Client: The target is an Actinomycetes protein of peptidase inhibitor family I36: MASLAIPACASGWLCLWEDANGGGRRLIFQSEGWQSLVPYGFERKTSSWRNNQPCSDAAILGDGAGGVLNLGDCAYGASMGSWDNRAVDVGA

The starting nanobody is: QVQLQESGGGLVQAGGSLRLSCVASGRISSNRFDVWFRQAPGKERKFVAAIFRDRPDYAESVKGRFTISRDNAKNTVHLQMNSLKPEDTAVYYCHSVLKRTGEQYWGKGTQVTVSS

In silico complex, binder last:
């Protein structure tokens, strides 16, 4: 369910933002698969997210050291707590 | 319950090839990401390659040289490493993450050493 506090994220996409509440630079993913955030200059930058992929699929963030955060299907995170600026990989 | 075990590491001359395998013991969902990481001495663990539903992705440093594949019948993930360079020297780890739950598994690692 969309939140007025988080900018729109197009249907079918996973959106990651550099700042809380959908602020700053945005990175978007539509393709299924695991990949590093390093080529995008986004490693350890993610502070908010919206998972607008089909609602049967979760997305995953990884920290490269064994930590994993599950990004629930059809959900969002306006802030990330202990995961703020931590992710280096994404599985969409 | 599920355990991952790498094999196929060793010592090889620069320009040579190795094929790593990662075998999963126990039942594991096919709806998962399978990933290879590597860690050189004194360095952080780094992404090498991943596969999901036969769609691979690679770190830029290994594109064109490494190929990841998955054999679902044997619960095995492979990393074919060609044109090896001394900078490929590292412990290689296999990693699996279940897409729907985020449940994850790591292997213990296999050493790859590339001499010039």
């Amino acid at each position: 369910m969309a939140s007025l506090a988080i900018p729109a994220c197009a249907s079918g996409w996973l959106c990651l933002w550099e700042d809380a509440n959908g602020g700053g630079r945005r990175l978007i993913f539509q393709s299924e698969g695991w990949q590093s955030l390093v080529p995008y200059g986004f490693e350890r930058k993610t502070s908010s997210w919206r998972n607008n992929q089909p609602c049967s699929d979760a997305a995953i963030l990884g920290d490269g050291a064994g930590g994993v955060l599950n990004l629930g299907d059809c959900a969002y995170g306006a802030s990330m707590g202990s995961w703020d600026n931590r992710a280096v990989d994404v599985g969409a | 319950q599920v355990q991952l075990q790498e094999s196929g590491g060793g010592l090889v001359q620069a320009g040579g090839s190795l094929r790593l395998s990662c075998v999963a013991s126990g039942r594991i969902s096919s709806n998962r990401f399978d990933v290879w990481f590597r860690q050189a001495p004194g360095k952080e663990r780094k992404f090498v390659a991943a596969i999901f539903r036969d769609r691979p992705d690679y770190a830029e440093s290994v594109k064109g040289r490494f190929t990841i594949s998955r054999d679902n019948a044997k619960n095995t993930v492979h990393l074919q490493m060609n044109s090896l360079k001394p900078e490929d020297t590292a412990v290689y780890y296999c990693h699996s993450v279940l897409k729907r739950t985020g449940e994850q598994y790591w292997g213990k690692g296999t050493q790859v050493t590339v001499s010039s």

How does it sit?

Consultant: The structures here are modelled, so read every binding effect as a prediction, not a measurement. Numbering is sequential along each chain.

Binder F33, V35, F47 and A50 surround W34 in a target loop. In CDR2, F52 lies against target E32 and G33, while R53 forms a salt bridge with that glutamate. In CDR3, V97 rests on target strand residue I60, and K99 hydrogen-bonds to the backbone of target A58 and A92.

Client: Judge the R100S candidate, in CDR3: does binding drop?

Consultant: No, it is predicted to hold steady. Arginine meets target S56 and pairs with target D57, whereas serine only grazes target A58. A new salt bridge between binder E44 and target R44 may compensate. The starting design remains our template.

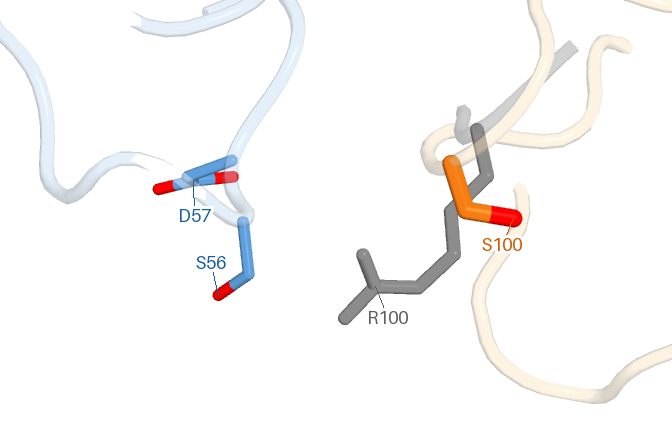
R100S beside target S56 and D57, with the old side chain gray, the new one orange and target residues blue. The close-ups each come from a single predicted structure, whose polar contacts are dashed; the text counts only contacts that most of the models share.

Client: Does D57Y, in CDR2, weaken binding?

Consultant: Yes, it is predicted to. The aspartate only brushes target W34 and Q35, yet bulky tyrosine leaves no reliable pose, so the cause is unclear.

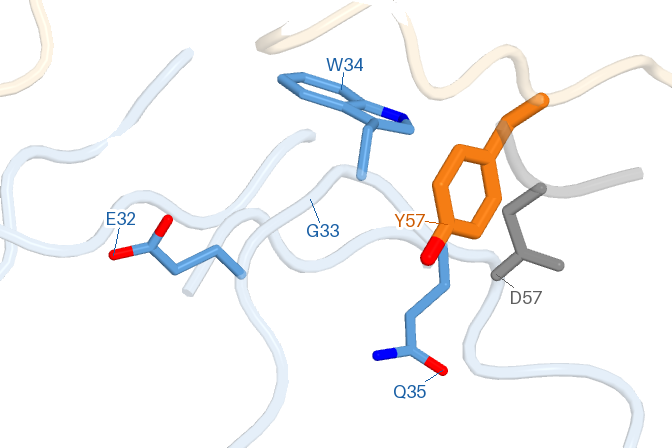
D57Y beside target E32, G33, W34 and Q35.

Client: Is binding lost with Q104T, in CDR3?

Consultant: No, it's preserved in the model. Glutamine skims target G66 and V68; threonine settles against that valine, without enough benefit to replace the template.

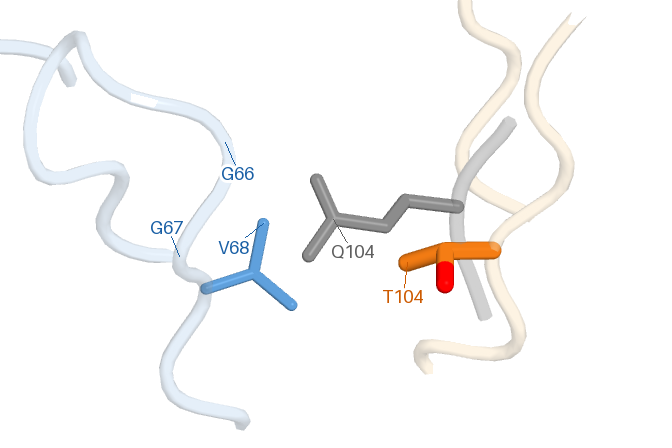
Q104T beside target G66, G67 and V68.

Client: Which way does K99I, in CDR3, shift affinity?

Consultant: Downward; predicted affinity drops. Isoleucine cannot donate lysine's side-chain hydrogen bonds to target A58 and A92. That may explain it, though this candidate's placement is uncertain.

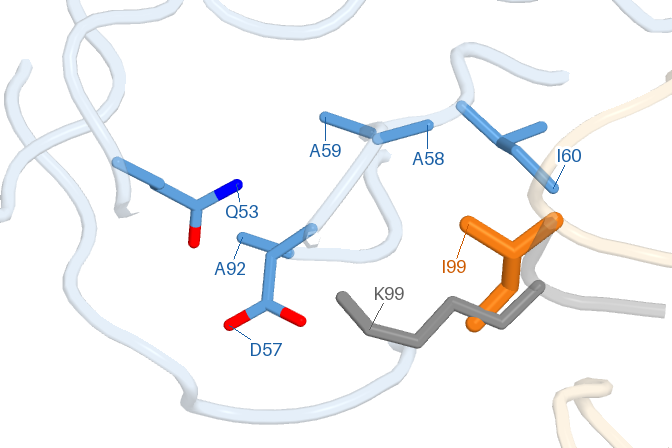
K99I beside target A58, I60 and A92.

Client: Would D57I disrupt binding?

Consultant: Yes, predicted binding suffers. A branched hydrocarbon replaces the acid near target W34 and Q35, and no dependable pose emerges to show why.

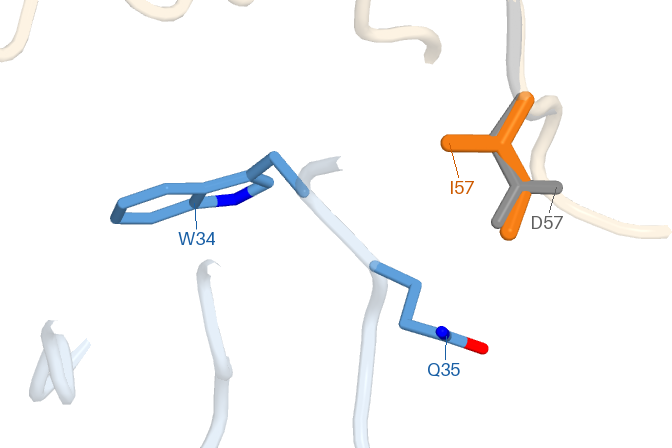
D57I overlaid on the template's pose, beside target W34 and Q35.

Client: Judge V35K, in CDR1: does binding drop?

Consultant: No, predicted binding climbs sharply. Like valine, lysine lies against target W34. The gains appear elsewhere: binder R45 hydrogen-bonds to target A65's backbone, binder D57 closes on target W34, and binder K99 forms a salt bridge with target E32. The longer, flexible side chain may seat the nanobody better. This becomes the template.

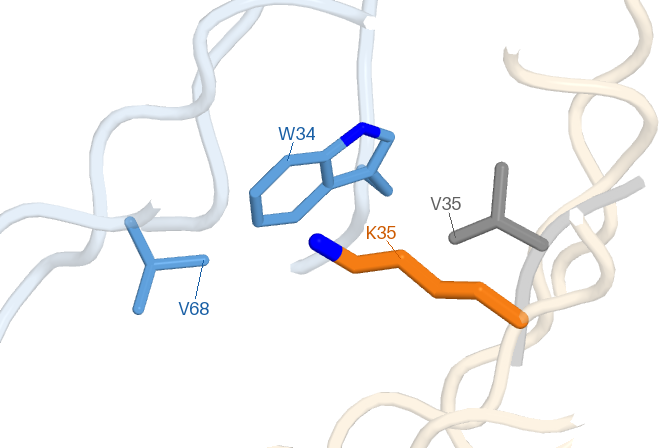
V35K beside target W34 and V68.

Client: Does Q104N weaken binding?

Consultant: No, it strengthens it in the model. The shorter amide rests on target V68, which glutamine only skims. Binder H95 gains contact with target G66, while binder K99 bonds to target A58 and releases target E32 and A92. CDR3 may fit more closely overall. The template now carries V35K/Q104N.

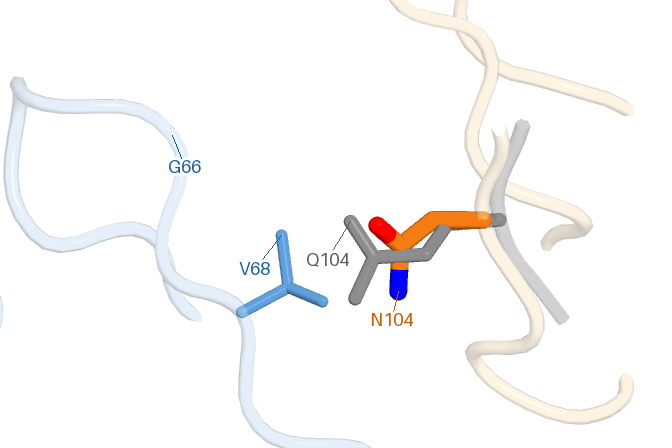
Q104N beside target G66 and V68.

Client: Is binding lost with V97L, in CDR3?

Consultant: Yes, predicted binding declines. Leucine keeps valine's contacts with target I60 and V68 and adds W34. However, binder H95 leaves target G66, and binder K99 switches from target A58 to A92. The extra bulk may displace the loop.

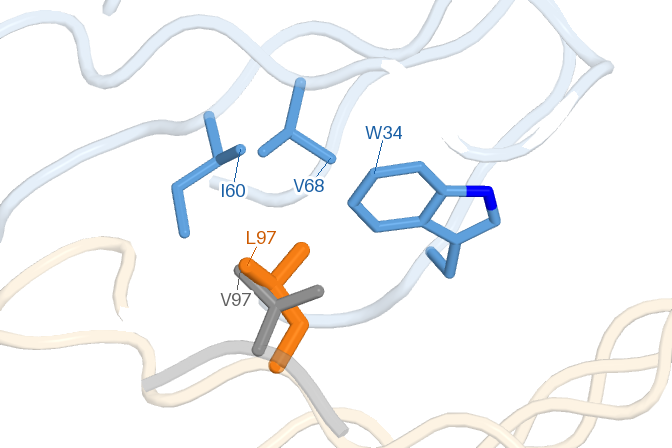
V97L beside target W34, I60 and V68.

Client: Predict how R55I/V97L/G102R, spanning CDR2 and CDR3, shifts affinity.

Consultant: Downward; computed affinity falls steeply. In the template, R55 meets target E32, V97 covers target I60 and V68, and tiny G102 grazes those two and target N70. Crowding is plausible, but there is no trustworthy pose, and only V97L has been judged alone.

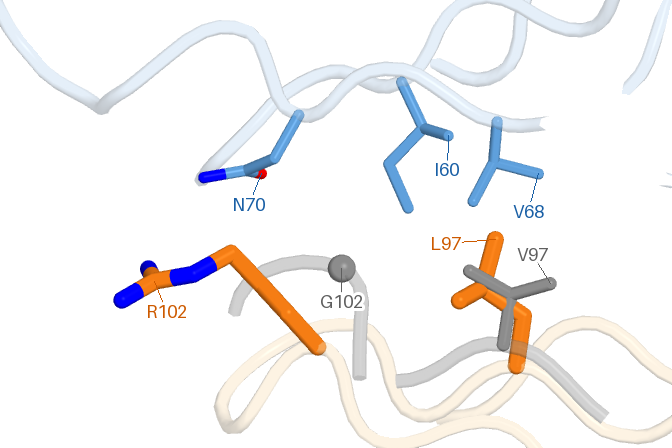
V97L/G102R beside target I60, V68 and N70.

Client: Would D57R disrupt binding?

Consultant: Yes, it is expected to weaken. Arginine keeps aspartate's contact with target W34, hydrogen-bonds to its backbone and reaches target Q35. These added contacts don't explain why the charge reversal fares worse.

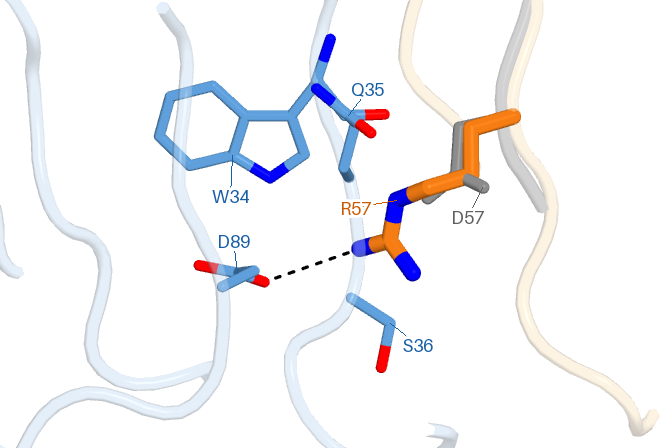
D57R beside target W34, Q35, S36 and D89.

Client: Judge F52L/R53F/D57N, all in CDR2: does binding drop?

Consultant: Yes, it drops in the model. Leucine still covers target E32 and G33, and asparagine adds a bond to target W34's backbone. Phenylalanine at 53, though, forfeits the salt bridge to target E32, a plausible cause that this combination cannot isolate.

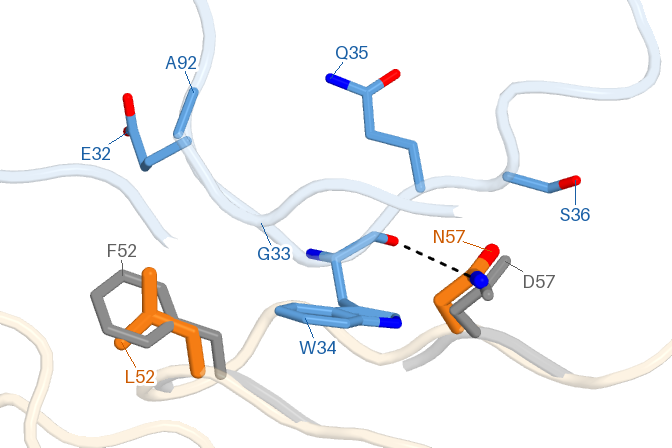
F52L/D57N beside target E32, G33 and W34.

Client: Does F33M/D57N/V97I, with a change in each CDR, weaken binding?

Consultant: Yes, the predicted loss is large. Methionine keeps target W34 and I60 but loses the ring's contacts with target G33 and G91. The other changed positions keep their partners, and binder K35 gains a salt bridge to target D89. The missing aromatic surface may matter, but its share is unknown.

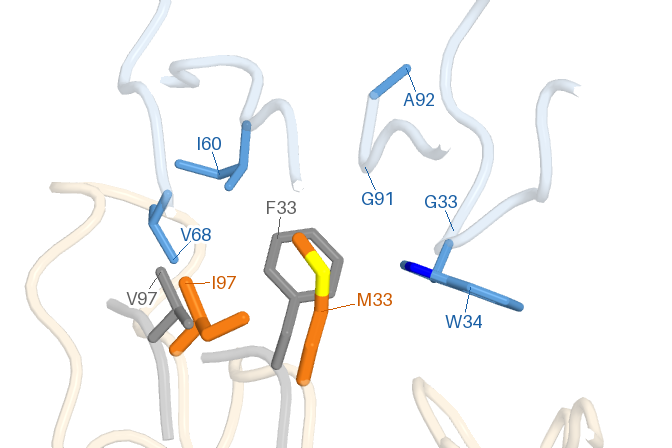
F33M/V97I beside target G33, W34, I60, V68 and G91.

Client: Is binding lost with R53K/R100T/G102F?

Consultant: Yes, predicted binding declines sharply. Lysine preserves the bridge to target E32, threonine loses arginine's faint contacts, and phenylalanine spreads across target I60, V68, L69 and N70. Binder H95 and K99 release target G66 and A58, respectively, suggesting that CDR3 shifts.

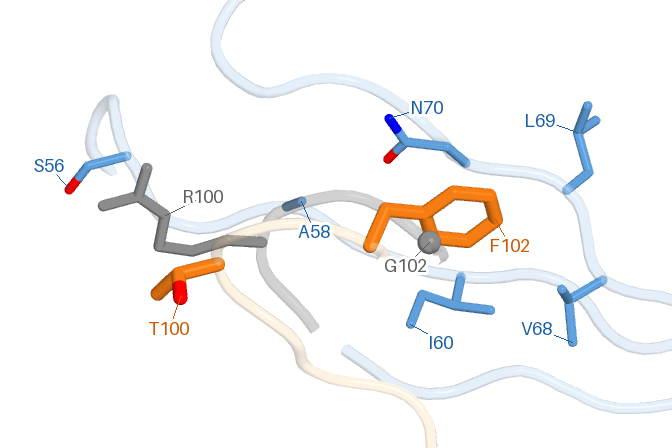
R100T/G102F beside target S56, A58, I60, V68, L69 and N70.

Client: Which way does F52W/L98N/G102N shift affinity?

Consultant: Downward; expected affinity drops a long way. Tryptophan keeps target G33 but loses E32. In CDR3, position 98 still just brushes target I60, while N102 leans on target N70. Binder H95 leaves target G66 and binder V97 leaves target V68, again suggesting a disturbed loop, with no single change clearly responsible.

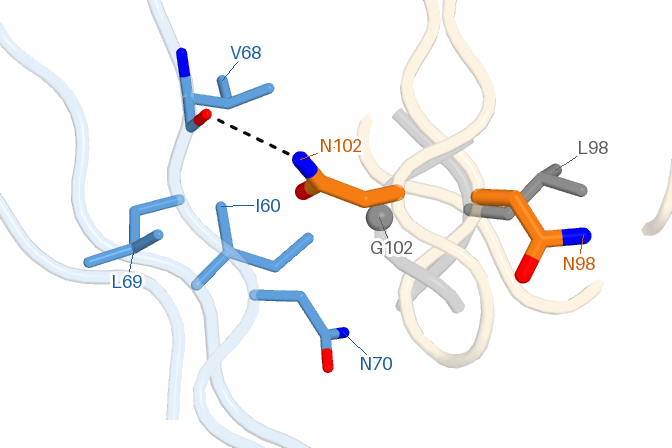
L98N/G102N beside target I60, V68, L69 and N70.

Client: Would D57H disrupt binding?

Consultant: No, modelled binding looks undisturbed. Histidine extends the contact from target W34 to Q35 and S36, but binder R55 comes off target E32, perhaps cancelling the gain. The template stays.

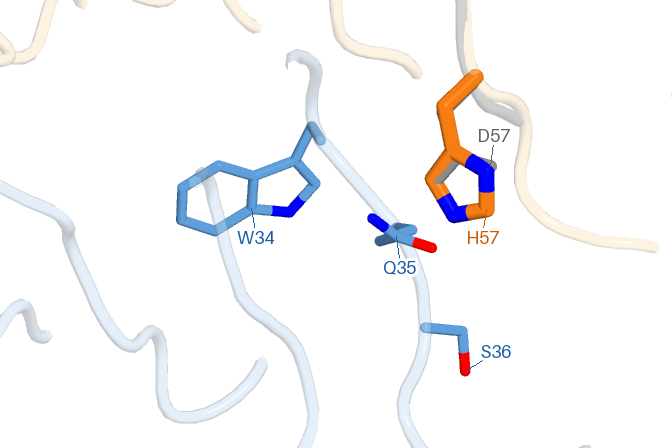
D57H beside target W34, Q35 and S36.

Client: Judge V97N: does binding drop?

Consultant: Yes, it is predicted to drop. Asparagine still meets target I60 and V68, but a polar amide probably suits that hydrophobic patch less than valine does. Binder H95 also loses target G66.

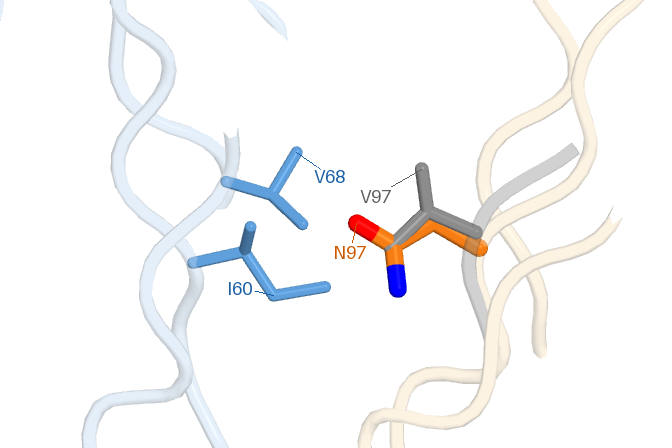
V97N beside target I60 and V68.

Client: Does F33Y/D54G/D57Q, across CDR1 and CDR2, weaken binding?

Consultant: No, it strengthens predicted binding. Tyrosine keeps a ring against target W34, I60 and G91, trading contact with target G33 for a hydrogen bond to target E32's backbone. Position 54 has no stable contact before or after, and glutamine, like aspartate, rests on target W34. Binder K99 gains target E32 and A92, while binder F52 and R55 lose their packing against target G33 and E32, respectively. The new hydroxyl may help, but no change is isolated. All three enter the template.

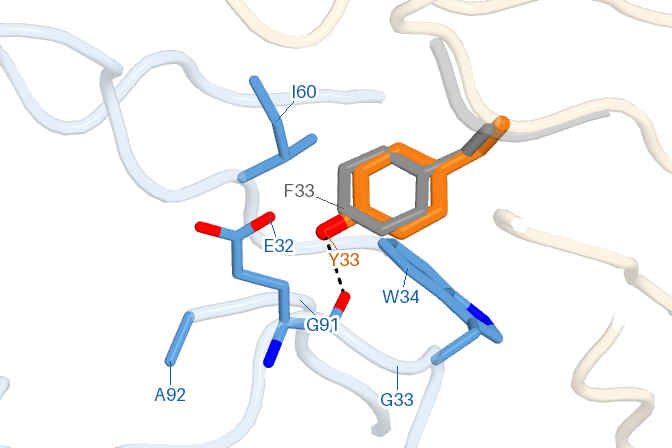
F33Y beside target E32, G33, W34, I60 and G91.

Client: Which design comes out best?

Consultant: F33Y/V35K/D54G/D57Q/Q104N has a confidently modelled interface and is predicted to bind far better than the start: QVQLQESGGGLVQAGGSLRLSCVASGRISSNRYDKWFRQAPGKERKFVAAIFRGRPQYAESVKGRFTISRDNAKNTVHLQMNSLKPEDTAVYYCHSVLKRTGENYWGKGTQVTVSS

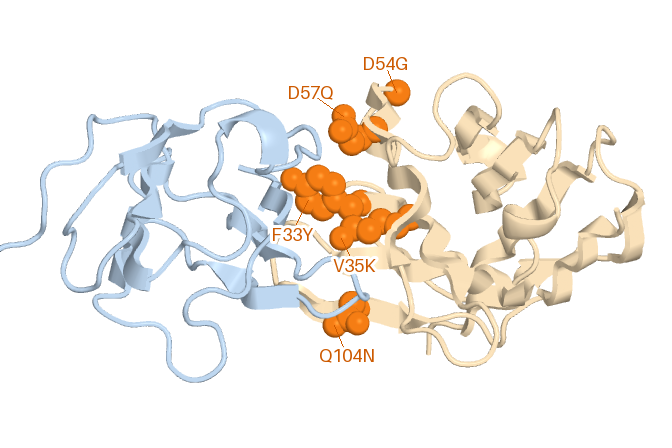
The final complex, with the target pale blue, the binder pale orange and side chains that differ from the start as orange spheres.

Client: What does this target want from a binder?

Consultant: The predictions favor enclosing target W34 with an aromatic residue at binder position 33 and lysine at 35, alongside F47 and A50. Against target I60 and V68, they favor compact, hydrophobic valine at 97, with asparagine at 104 also meeting V68. They support keeping a positive charge at 53 for target E32 and lysine at 99 for backbone hydrogen bonds. Binder H95 and framework F37, R45, F47 and W106 hold the target's G64–G66 loop.

Binder position 57 accepts aspartate, histidine or, in combination, glutamine; avoid tyrosine, isoleucine and arginine there. Also avoid leucine or asparagine at 97 and isoleucine at 99. Keeping glycine at 102 looks prudent, since every replacement fares far worse, though always alongside other changes. An added local contact is a poor guide by itself, so check what the rest of the interface gives up.